# Fitting a helical minibinder to 5-formyltetrahydrofolate cyclo-ligase

The site on this enzyme from Clostridia poses a problem of mixed chemistry. Aromatic and aliphatic side chains lie alongside lysines, arginines and loops with accessible backbone groups. A binder has to cover the nonpolar surface while giving the polar groups suitable partners. The candidate here has 65 residues and meets the site with two helices.

Target sequence: MKKEIRRKILQARLALSNEEVEKKSKIVCEKILGLPDIAKARTVMAYLPFRKEVSMVSLFGAFWAEGKRVIIPVCDACRTALIPSELKSIEEDLQPGTWGILEPKPEKLRPVGPGGIDFVIVPGVAFDLSCNRLGYGVGYYDRFLPQLKENTPKIAVAFELQMVEALIPDQYDIPMDAVFTEEKEYYRQR

Starting binder: HKLTDEERAAQRKEFAKMYKKADARLKELHKQLAEKGGNDPELKAAIEKVINDFMERHFDLFAFN

Folding the sequences together gives this model.
């Protein structure tokens, strides 16, 4: 069931044109900028898009102009872990990666402790109406998110095509506080 | 079905092995692409195929959340 959901949704997302991805991502970015929790956050964790994920990259300049720190995940495949690293400049810090994603140059890695992160923007493959998340299968975020302070907002971003009616969470799956798409905002019920 | 901690660790180790192999292949393809000026469509397609094959195989064999 999870395998079939991932395959179907990733195929549909990859079918989006680059123009559609850009247009829809801009709408989601505007929703994120409007959040009170983002306005007060000092250290925001985002991500660099992989395989036509929603792109939040256009927000980084605004975050820096407001004096915020931008954190991105760096994947350690050997440990199947996310290492949070501070990004200070798109042009100076990033290079084209071998996997089709921008990645930090080795000399620009700036690992940080997860306890300082005030707001997390979370990607995924699928989300349901209760804000459960289905990732790529190796559990990077599900092992990372518990290291945050309990009240740190965990806000997912996705295209509406990634929304499903229900997922069956297991005991290690971490739900999001909300999911924002280009069409709607879904909030987790307490 | 629920996996033991040992089974989960073995799957993470197998993922890391498969990732390392794919990563090495991608590095070689990117080197070849750069040597040809960055626009060779066959090399671009080969890069995409390596990424797509890894993603599909990973979901088939190691579908965890």
């Amino acid at each position: 069931m999870k395998k079939e959901i991932r395959r179907k949704i990733l195929q549909a997302r990859l079918a989006l044109s680059n123009e559609e991805v850009e247009k829809k991502s801009k709408i989601v970015c505007e929703k994120i900028l409007g959040l009170p929790d983002i306005a007060k956050a000092r250290t925001v964790m985002a991500y660099l898009p992989f395989r036509k994920e929603v792109s939040m990259v256009s927000l980084f300049g605004a975050f820096w102009a407001e004096g915020k720190r931008v954190i991105i995940p760096v994947c350690d495949a050997c440990r199947t872990a996310l290492i949070p690293s501070e990004l200070k400049s798109i042009e100076e810090d990033l290079q084209p990666g071998t996997w089709g994603i921008l990645e930090p140059k080795p000399e620009k890695l700036r690992p940080v402790g997860p306890g300082g992160i005030d707001f997390v923007i979370v990607p995924g493959v699928a989300f349901d109406l209760s804000c459960n998340r289905l990732g790529y299968g190796v559990g990077y975020y599900d092992r990372f998110l518990p290291q945050l302070k309990e009240n740190t907002p965990k806000i997912a971003v996705a295209f509406e095509l990634q929304m499903v009616e229900a997922l069956i969470p297991d005991q290690y799956d971490i739900p999001m506080d909300a999911v924002f798409t280009e069409e709607k905002e879904y909030y987790r019920q307490r | 079905h629920k996996l033991t901690d040992e089974e989960r660790a073995a799957q993470r180790k197998e993922f890391a092995k498969m990732y390392k192999k794919a990563d090495a292949r991608l590095k070689e393809l990117h080197k070849q692409l750069a040597e040809k000026g960055g626009n060779d469509p066959e090399l671009k397609a080969a890069i995409e195929k390596v990424i797509n094959d890894f993603m599909e195989r990973h979901f088939d064999l190691f579908a965890f959340n």

All structures and binding outcomes here are computed predictions, with no affinity measurements behind them. Each round applies one or more swaps to the parent sequence, meaning the best design so far, and a swap is carried forward only where stated.

## Round 1: H30N

Binder His30, in helix 1, rests against target Thr98 and hydrogen-bonds to its backbone. Swapping it for asparagine is predicted to boost binding, and Asn30 enters the parent sequence.

The amide keeps the hydrogen bond but gives up the packing, while binder His58 loses touch with target Val138. These contacts do not explain the gain.

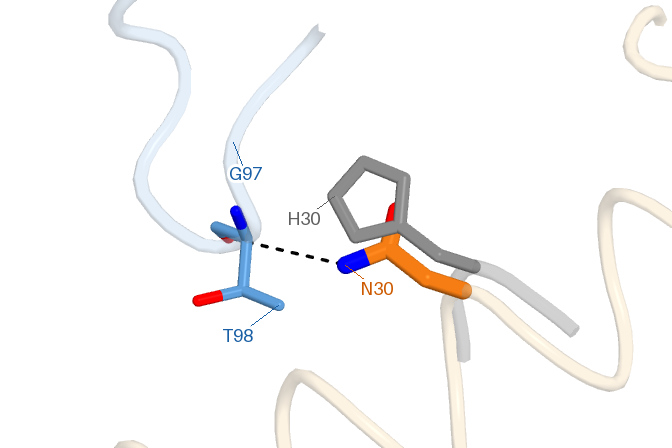
H30N beside target Gly97 and Thr98, with the old side chain in gray, the new one in orange and target residues in blue. Throughout, dashed lines are the polar contacts of just the one model drawn; only those that persist from model to model count as bonds in the text.

## Round 2: F15D

The ring of binder Phe15, in helix 1, lies against target Thr80 and Val138. Aspartate in its place is predicted to diminish binding sharply.

The complex can no longer be modelled reliably. The likely cause is that a short, charged side chain covers little of this patch and is costly to strip of water.

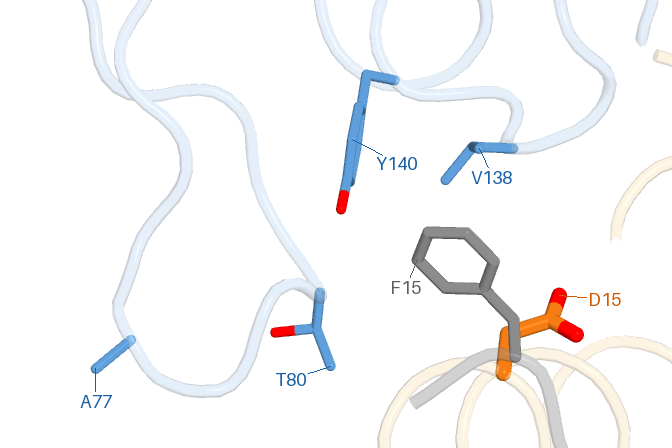
F15D with target Ala77, Thr80, Val138 and Tyr140.

## Round 3: L26R

Binder Leu26 leans from helix 1 onto target Thr98 and Trp99. With arginine here, predicted binding is greatly diminished.

No dependable binding geometry emerges. Leucine offers a compact hydrocarbon surface to the target's indole ring, and a long, charged side chain probably cannot reproduce that fit.

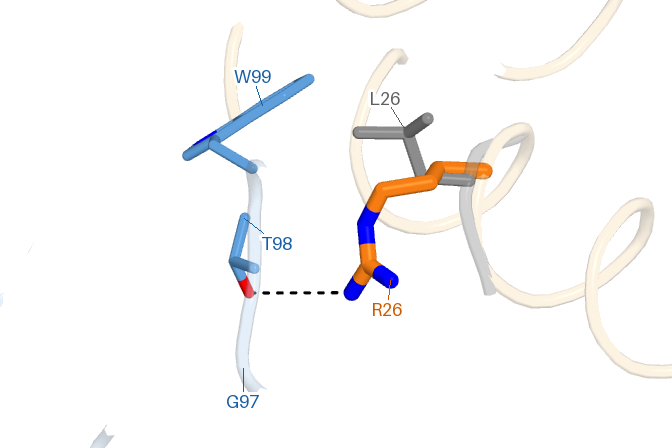
L26R near target Gly97, Thr98 and Trp99.

## Round 4: E48Q

In helix 2, binder Glu48 forms a salt bridge with target Arg51. Glutamine keeps the shape and removes the charge, a swap predicted to diminish binding severely.

Gln48 only grazes that arginine. Binder Met55 picks up contact with it, but farther along the helix, contacts with target Arg6, Arg7 and Tyr136 drop away. The charge pair may help position the whole helix.

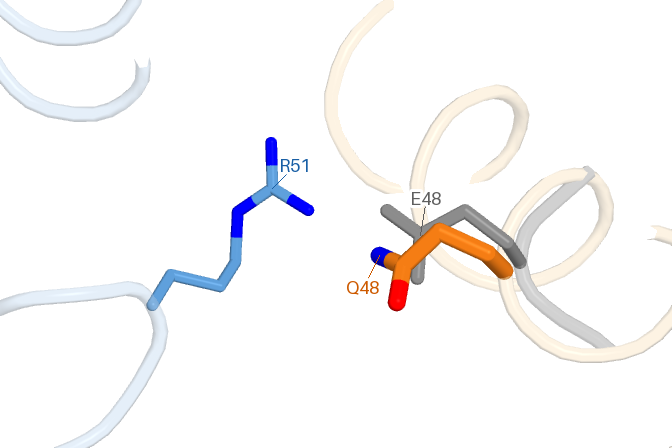
E48Q next to target Arg51.

## Round 5: F54W

Binder Phe54 reaches from helix 2 to target Trp99. Enlarging it to tryptophan is predicted to diminish binding by a wide margin.

Trp54 still meets target Trp99, and binder His58 gains contact with target Gly137 and Val138. However, binder Asp23 stops packing against Trp99, and polar links to target Asp170 and Arg6 disappear. The larger ring plausibly shifts how the helices sit.

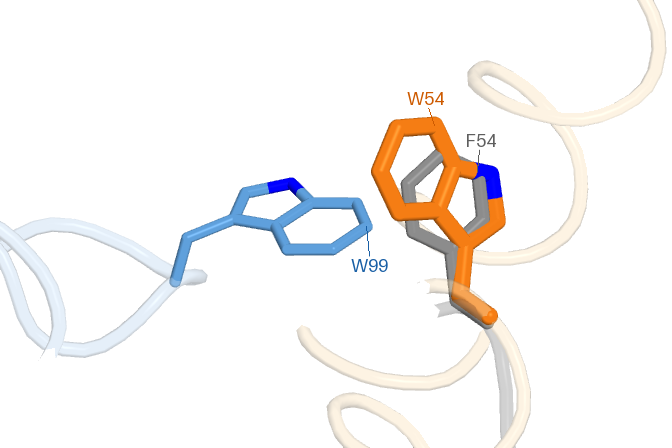
F54W alongside target Trp99.

## Round 6: F15W

Binder Phe15, which covers target Thr80 and Val138, now becomes tryptophan. The swap is predicted to boost binding and joins the parent sequence.

Trp15 keeps those contacts and extends to target Ala77 and Tyr140. Together with the aspartate result, this suggests a roomy patch that rewards broad nonpolar coverage.

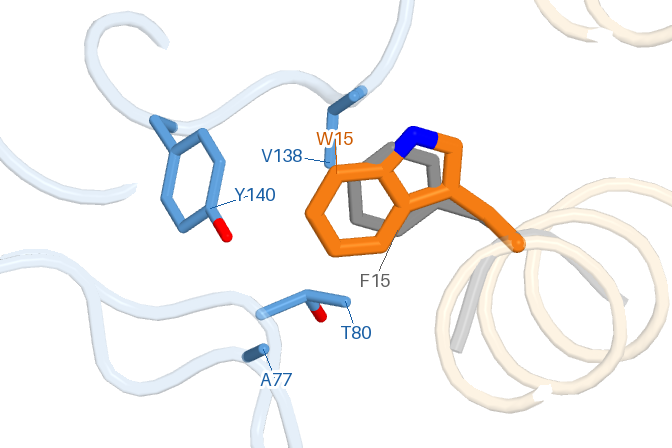
F15W among target Ala77, Thr80, Val138 and Tyr140.

## Round 7: N52D

Binder Asn52, in helix 2, hydrogen-bonds to target Arg51. Changing it to aspartate leaves predicted binding about the same.

The hydrogen bond becomes a salt bridge. With binder Glu48 already paired to that arginine, another negative charge may add little.

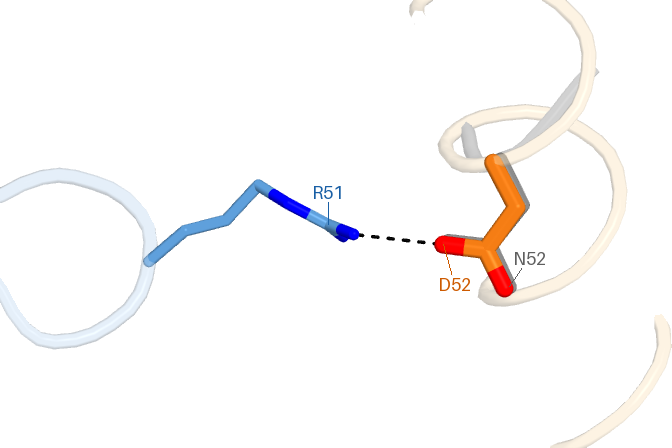
N52D beside target Arg51.

## Round 8: R8K

Early in helix 1, binder Arg8 pairs with target Asp170 and lies against target Tyr172. Lysine is predicted to have little effect on binding.

Lys8 preserves the salt bridge but leaves the tyrosine, so that ring contact appears dispensable.

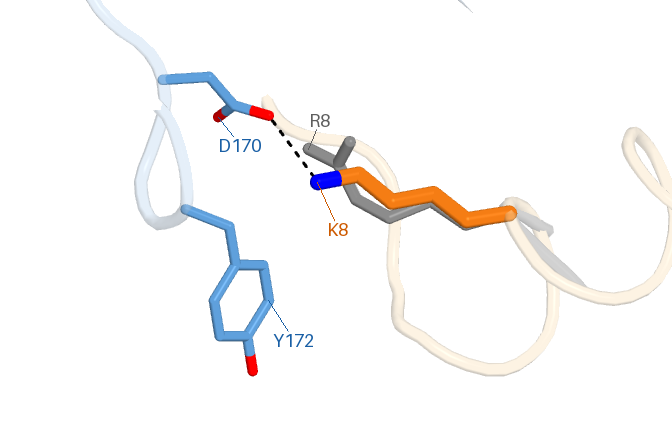
R8K with target Asp170 and Tyr172.

## Round 9: Y19H + H58Q

Binder Tyr19, in helix 1, touches target Ala77 and Trp99 and hydrogen-bonds to the latter. Binder His58, in helix 2, sits against target Tyr136 and hydrogen-bonds to its backbone. Together the swaps are predicted to boost binding, and both pass into the parent sequence.

His19 keeps the packing without the hydrogen bond, while Gln58 does the reverse. Binder Glu56 and Phe59 gain packing against target Arg7 and Tyr136, respectively, and binder Asp23 loses a hydrogen bond to target Thr98. Helix 2 may settle more closely, but neither swap can be credited alone.

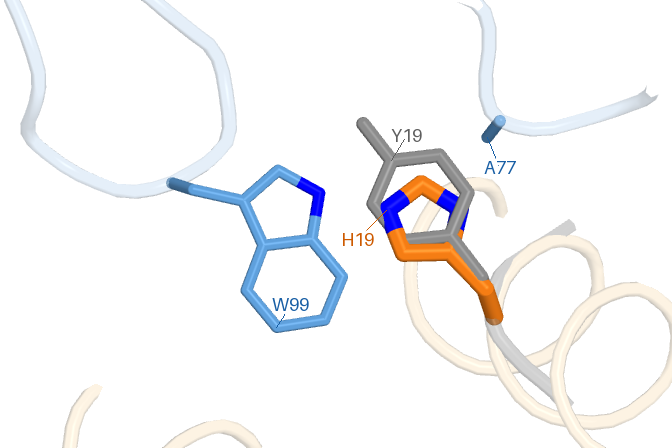
Y19H near target Ala77 and Trp99.

## Round 10: H19Y + D53E

Binder His19 contacts target Ala77 and Trp99, whereas binder Asp53, in helix 2, has no persistent target partner. Predicted binding holds steady when they become tyrosine and glutamate.

Tyr19 restores the hydrogen bond to target Trp99, and Glu53 also stays unengaged. This hints that Gln58 matters more to the previous gain, although the accompanying swap at 53 leaves that uncertain.

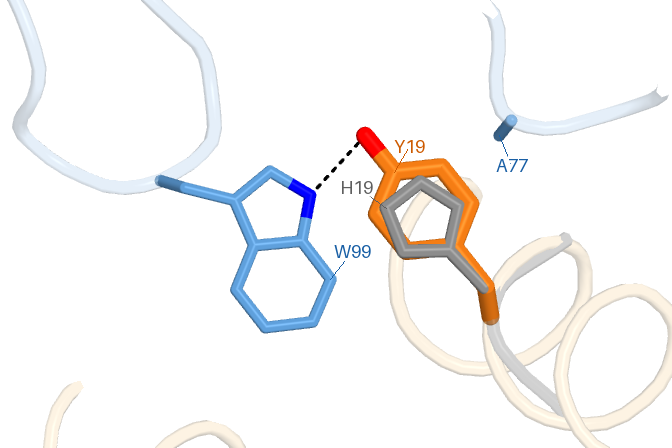
H19Y with target Ala77 and Trp99.

## Round 11: H19W

Binder His19, lying against target Ala77 and Trp99, is swapped for tryptophan. This is predicted neither to boost nor to diminish binding appreciably.

Trp19 touches the same residues, while binder Gln58 loses its hydrogen bond to target Tyr136. Position 19 seems to accept aromatic rings of different sizes.

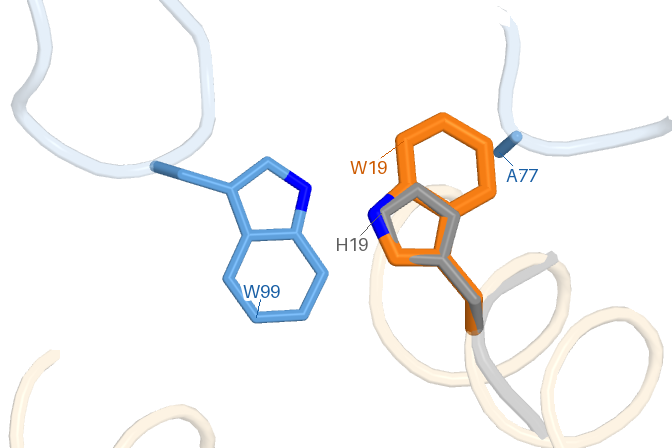
H19W beside target Ala77 and Trp99.

## Round 12: E56K + F62M

In helix 2, binder Glu56 lies along target Arg7 and forms a salt bridge with it. Binder Phe62 covers target Gly137 and Val138, and its backbone hydrogen-bonds to target Arg6. The paired swaps are predicted to diminish binding.

Lys56 still touches Arg7, now with a like charge, and Met62 retains only Gly137. The backbone of binder Asn65 also releases target Lys2 and Arg6. Charge repulsion, reduced coverage or both could be responsible.

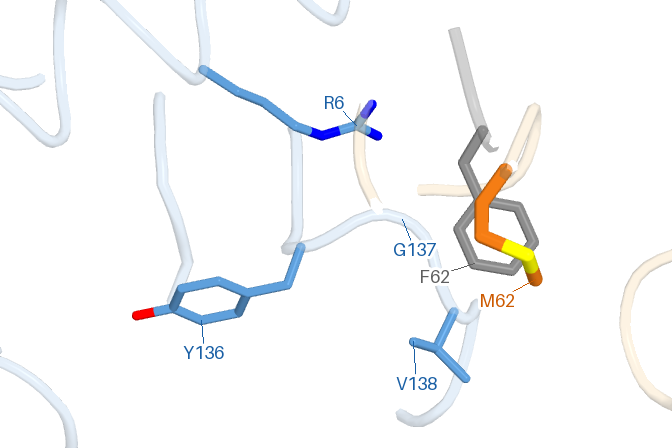
F62M with target Arg6, Tyr136, Gly137 and Val138.

## Round 13: F64D

Binder Phe64, in the terminal loop, only brushes target Lys2. With aspartate there, predicted binding is essentially unchanged.

Asp64 remains just as peripheral, probably too loosely placed for its charge to count. Elsewhere, binder Arg12 gains a hydrogen bond to target Thr80.

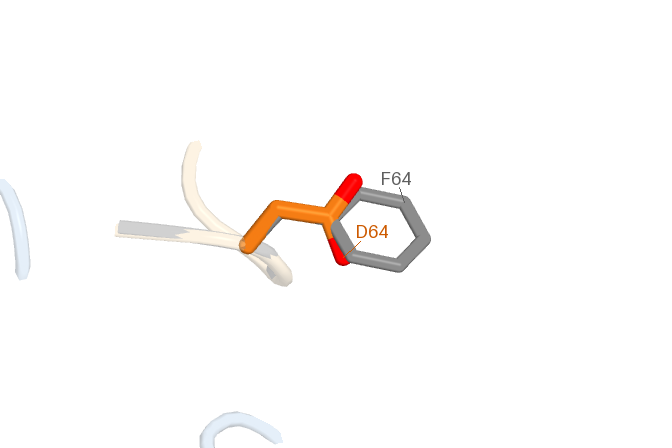
F64D, with no target residue close enough to be drawn.

## Round 14: L26E + F62V

Binder Leu26 contacts target Thr98 and Trp99, while binder Phe62 contacts target Gly137 and Val138 and, through its backbone, Arg6. Glutamate and valine at these positions are predicted to diminish binding steeply.

Glu26 keeps only Trp99, and Val62 has no lasting contact. Binder His19 and Asp23 lose their hold on Trp99, and the salt bridge to target Asp170 breaks, despite new contacts with target Thr98 and Lys3. The result fits the earlier intolerance of charge at 26, but shortening residue 62 may contribute too.

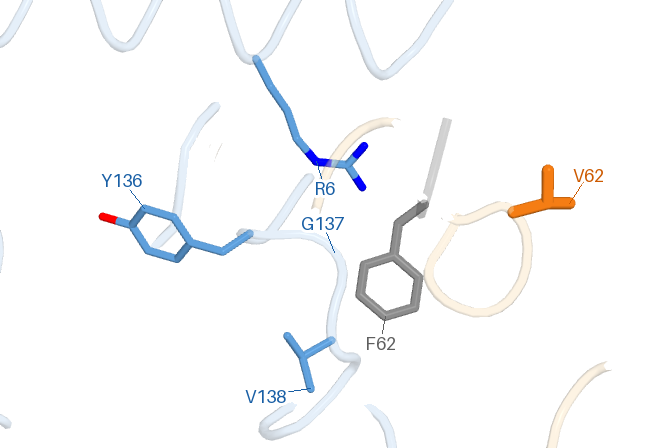
F62V near target Arg6, Tyr136, Gly137 and Val138.

## Round 15: R12L + F64E

Binder Arg12, in helix 1, touches target Thr80 and sits near the like charge of target Arg143. Binder Phe64 skims target Lys2. The double swap makes little difference to predicted binding.

Leu12 removes the like-charge pairing and reaches target Val138 as well as Thr80, while Glu64 stays marginal. Neither position appears to limit the interface.

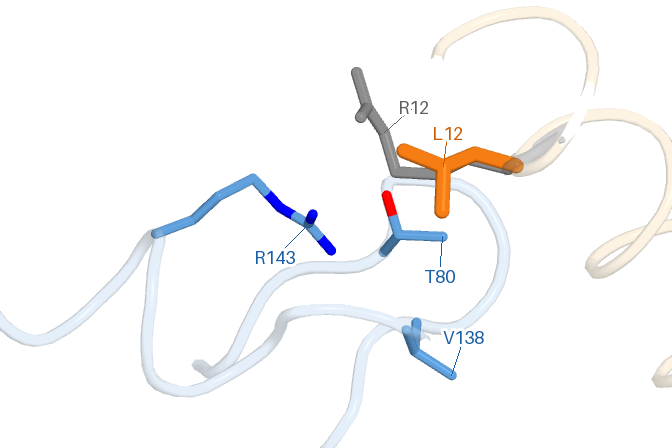
R12L with target Thr80, Val138 and Arg143.

## Round 16: D23Q

Binder Asp23, in helix 1, hydrogen-bonds to target Trp99. Glutamine is predicted to leave binding much as it is.

Gln23 keeps the bond and adds packing against target Thr98 and Trp99, and binder Arg12 gains a hydrogen bond to target Thr80. A neutral hydrogen-bonding group apparently serves as well as a charged one.

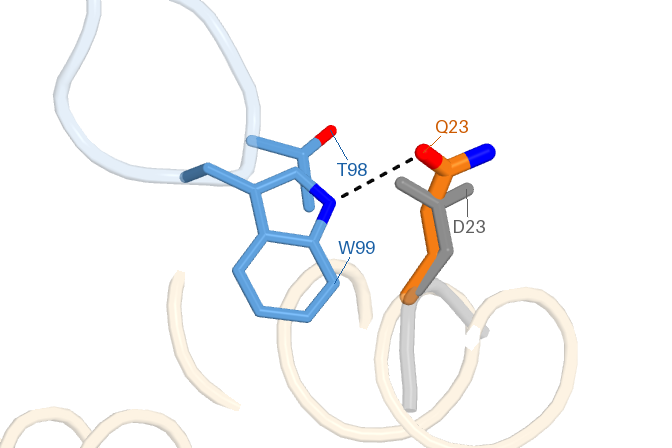
D23Q beside target Thr98 and Trp99.

## Round 17: F54P

Binder Phe54, the helix 2 ring against target Trp99, becomes proline. Predicted binding diminishes drastically.

The modelled complex has no trustworthy arrangement. Proline removes the aromatic ring and lacks the backbone NH that a helix needs, so both fold and contact probably suffer.

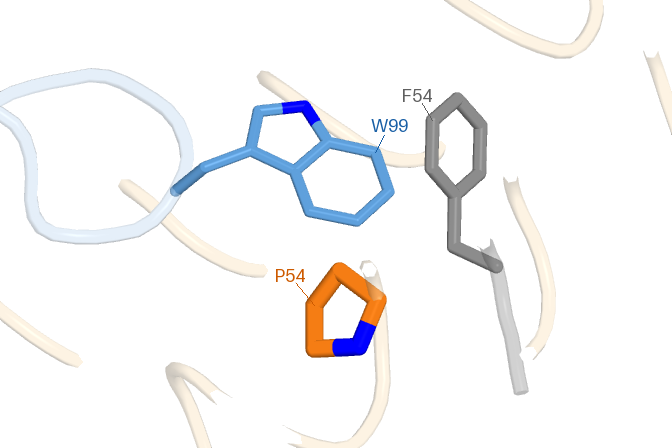
F54P next to target Trp99.

## Round 18: N30H

Binder Asn30 hydrogen-bonds to the backbone of target Thr98. Returning it to histidine has no clear effect on predicted binding.

His30 keeps the bond and again rests on Thr98, and binder Asp23 regains its hydrogen bond to that residue. The advantage of asparagine in round 1 may therefore depend on the rest of the sequence.

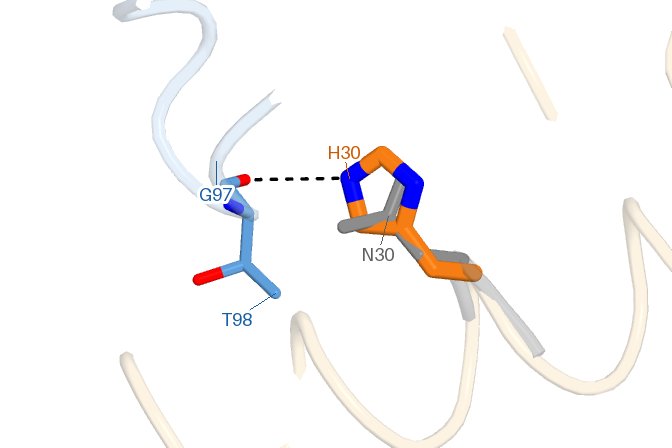
N30H near target Gly97 and Thr98.

## The resulting design

The best design carries H30N + F15W + Y19H + H58Q. It is predicted to bind far better than the starting binder, with a confidently modelled interface.

Final binder: HKLTDEERAAQRKEWAKMHKKADARLKELNKQLAEKGGNDPELKAAIEKVINDFMERQFDLFAFN

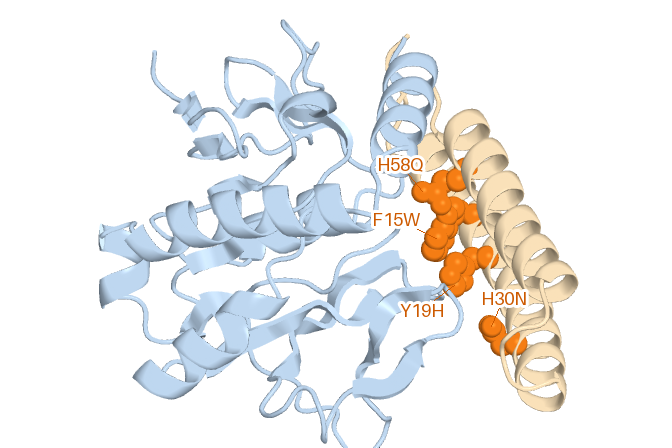
The whole final complex, with the target in pale blue, the binder in pale orange and side chains that differ from the start as orange spheres.

## What this target wants

The predictions favor nonpolar coverage of two target regions. The patch formed by Ala77, Thr80, Val138 and Tyr140 prefers a large aromatic, tryptophan, at binder position 15. Target Trp99 is best served by binder Leu26 and Phe54, with histidine, tyrosine or tryptophan at 19. In the final model, binder Met55, Phe59 and Phe62 extend the coverage across target Phe50, Leu10 and the loop from Tyr136 to Val138.

Among polar contacts, the predictions favor a negative charge at binder position 48, facing target Arg51. Keeping binder Glu56 opposite target Arg7 and retaining Phe62 also looks prudent, though neither is tested alone. Binder positions 23, 30 and 58 suit hydrogen-bonding side chains directed at target Trp99 and the backbones of Thr98 and Tyr136, respectively. Binder positions 8, 12, 52, 53 and 64 tolerate the swaps tried.

The predictions argue against aspartate at binder position 15, charge at 26, neutralizing 48, and either a bulkier ring or proline at 54.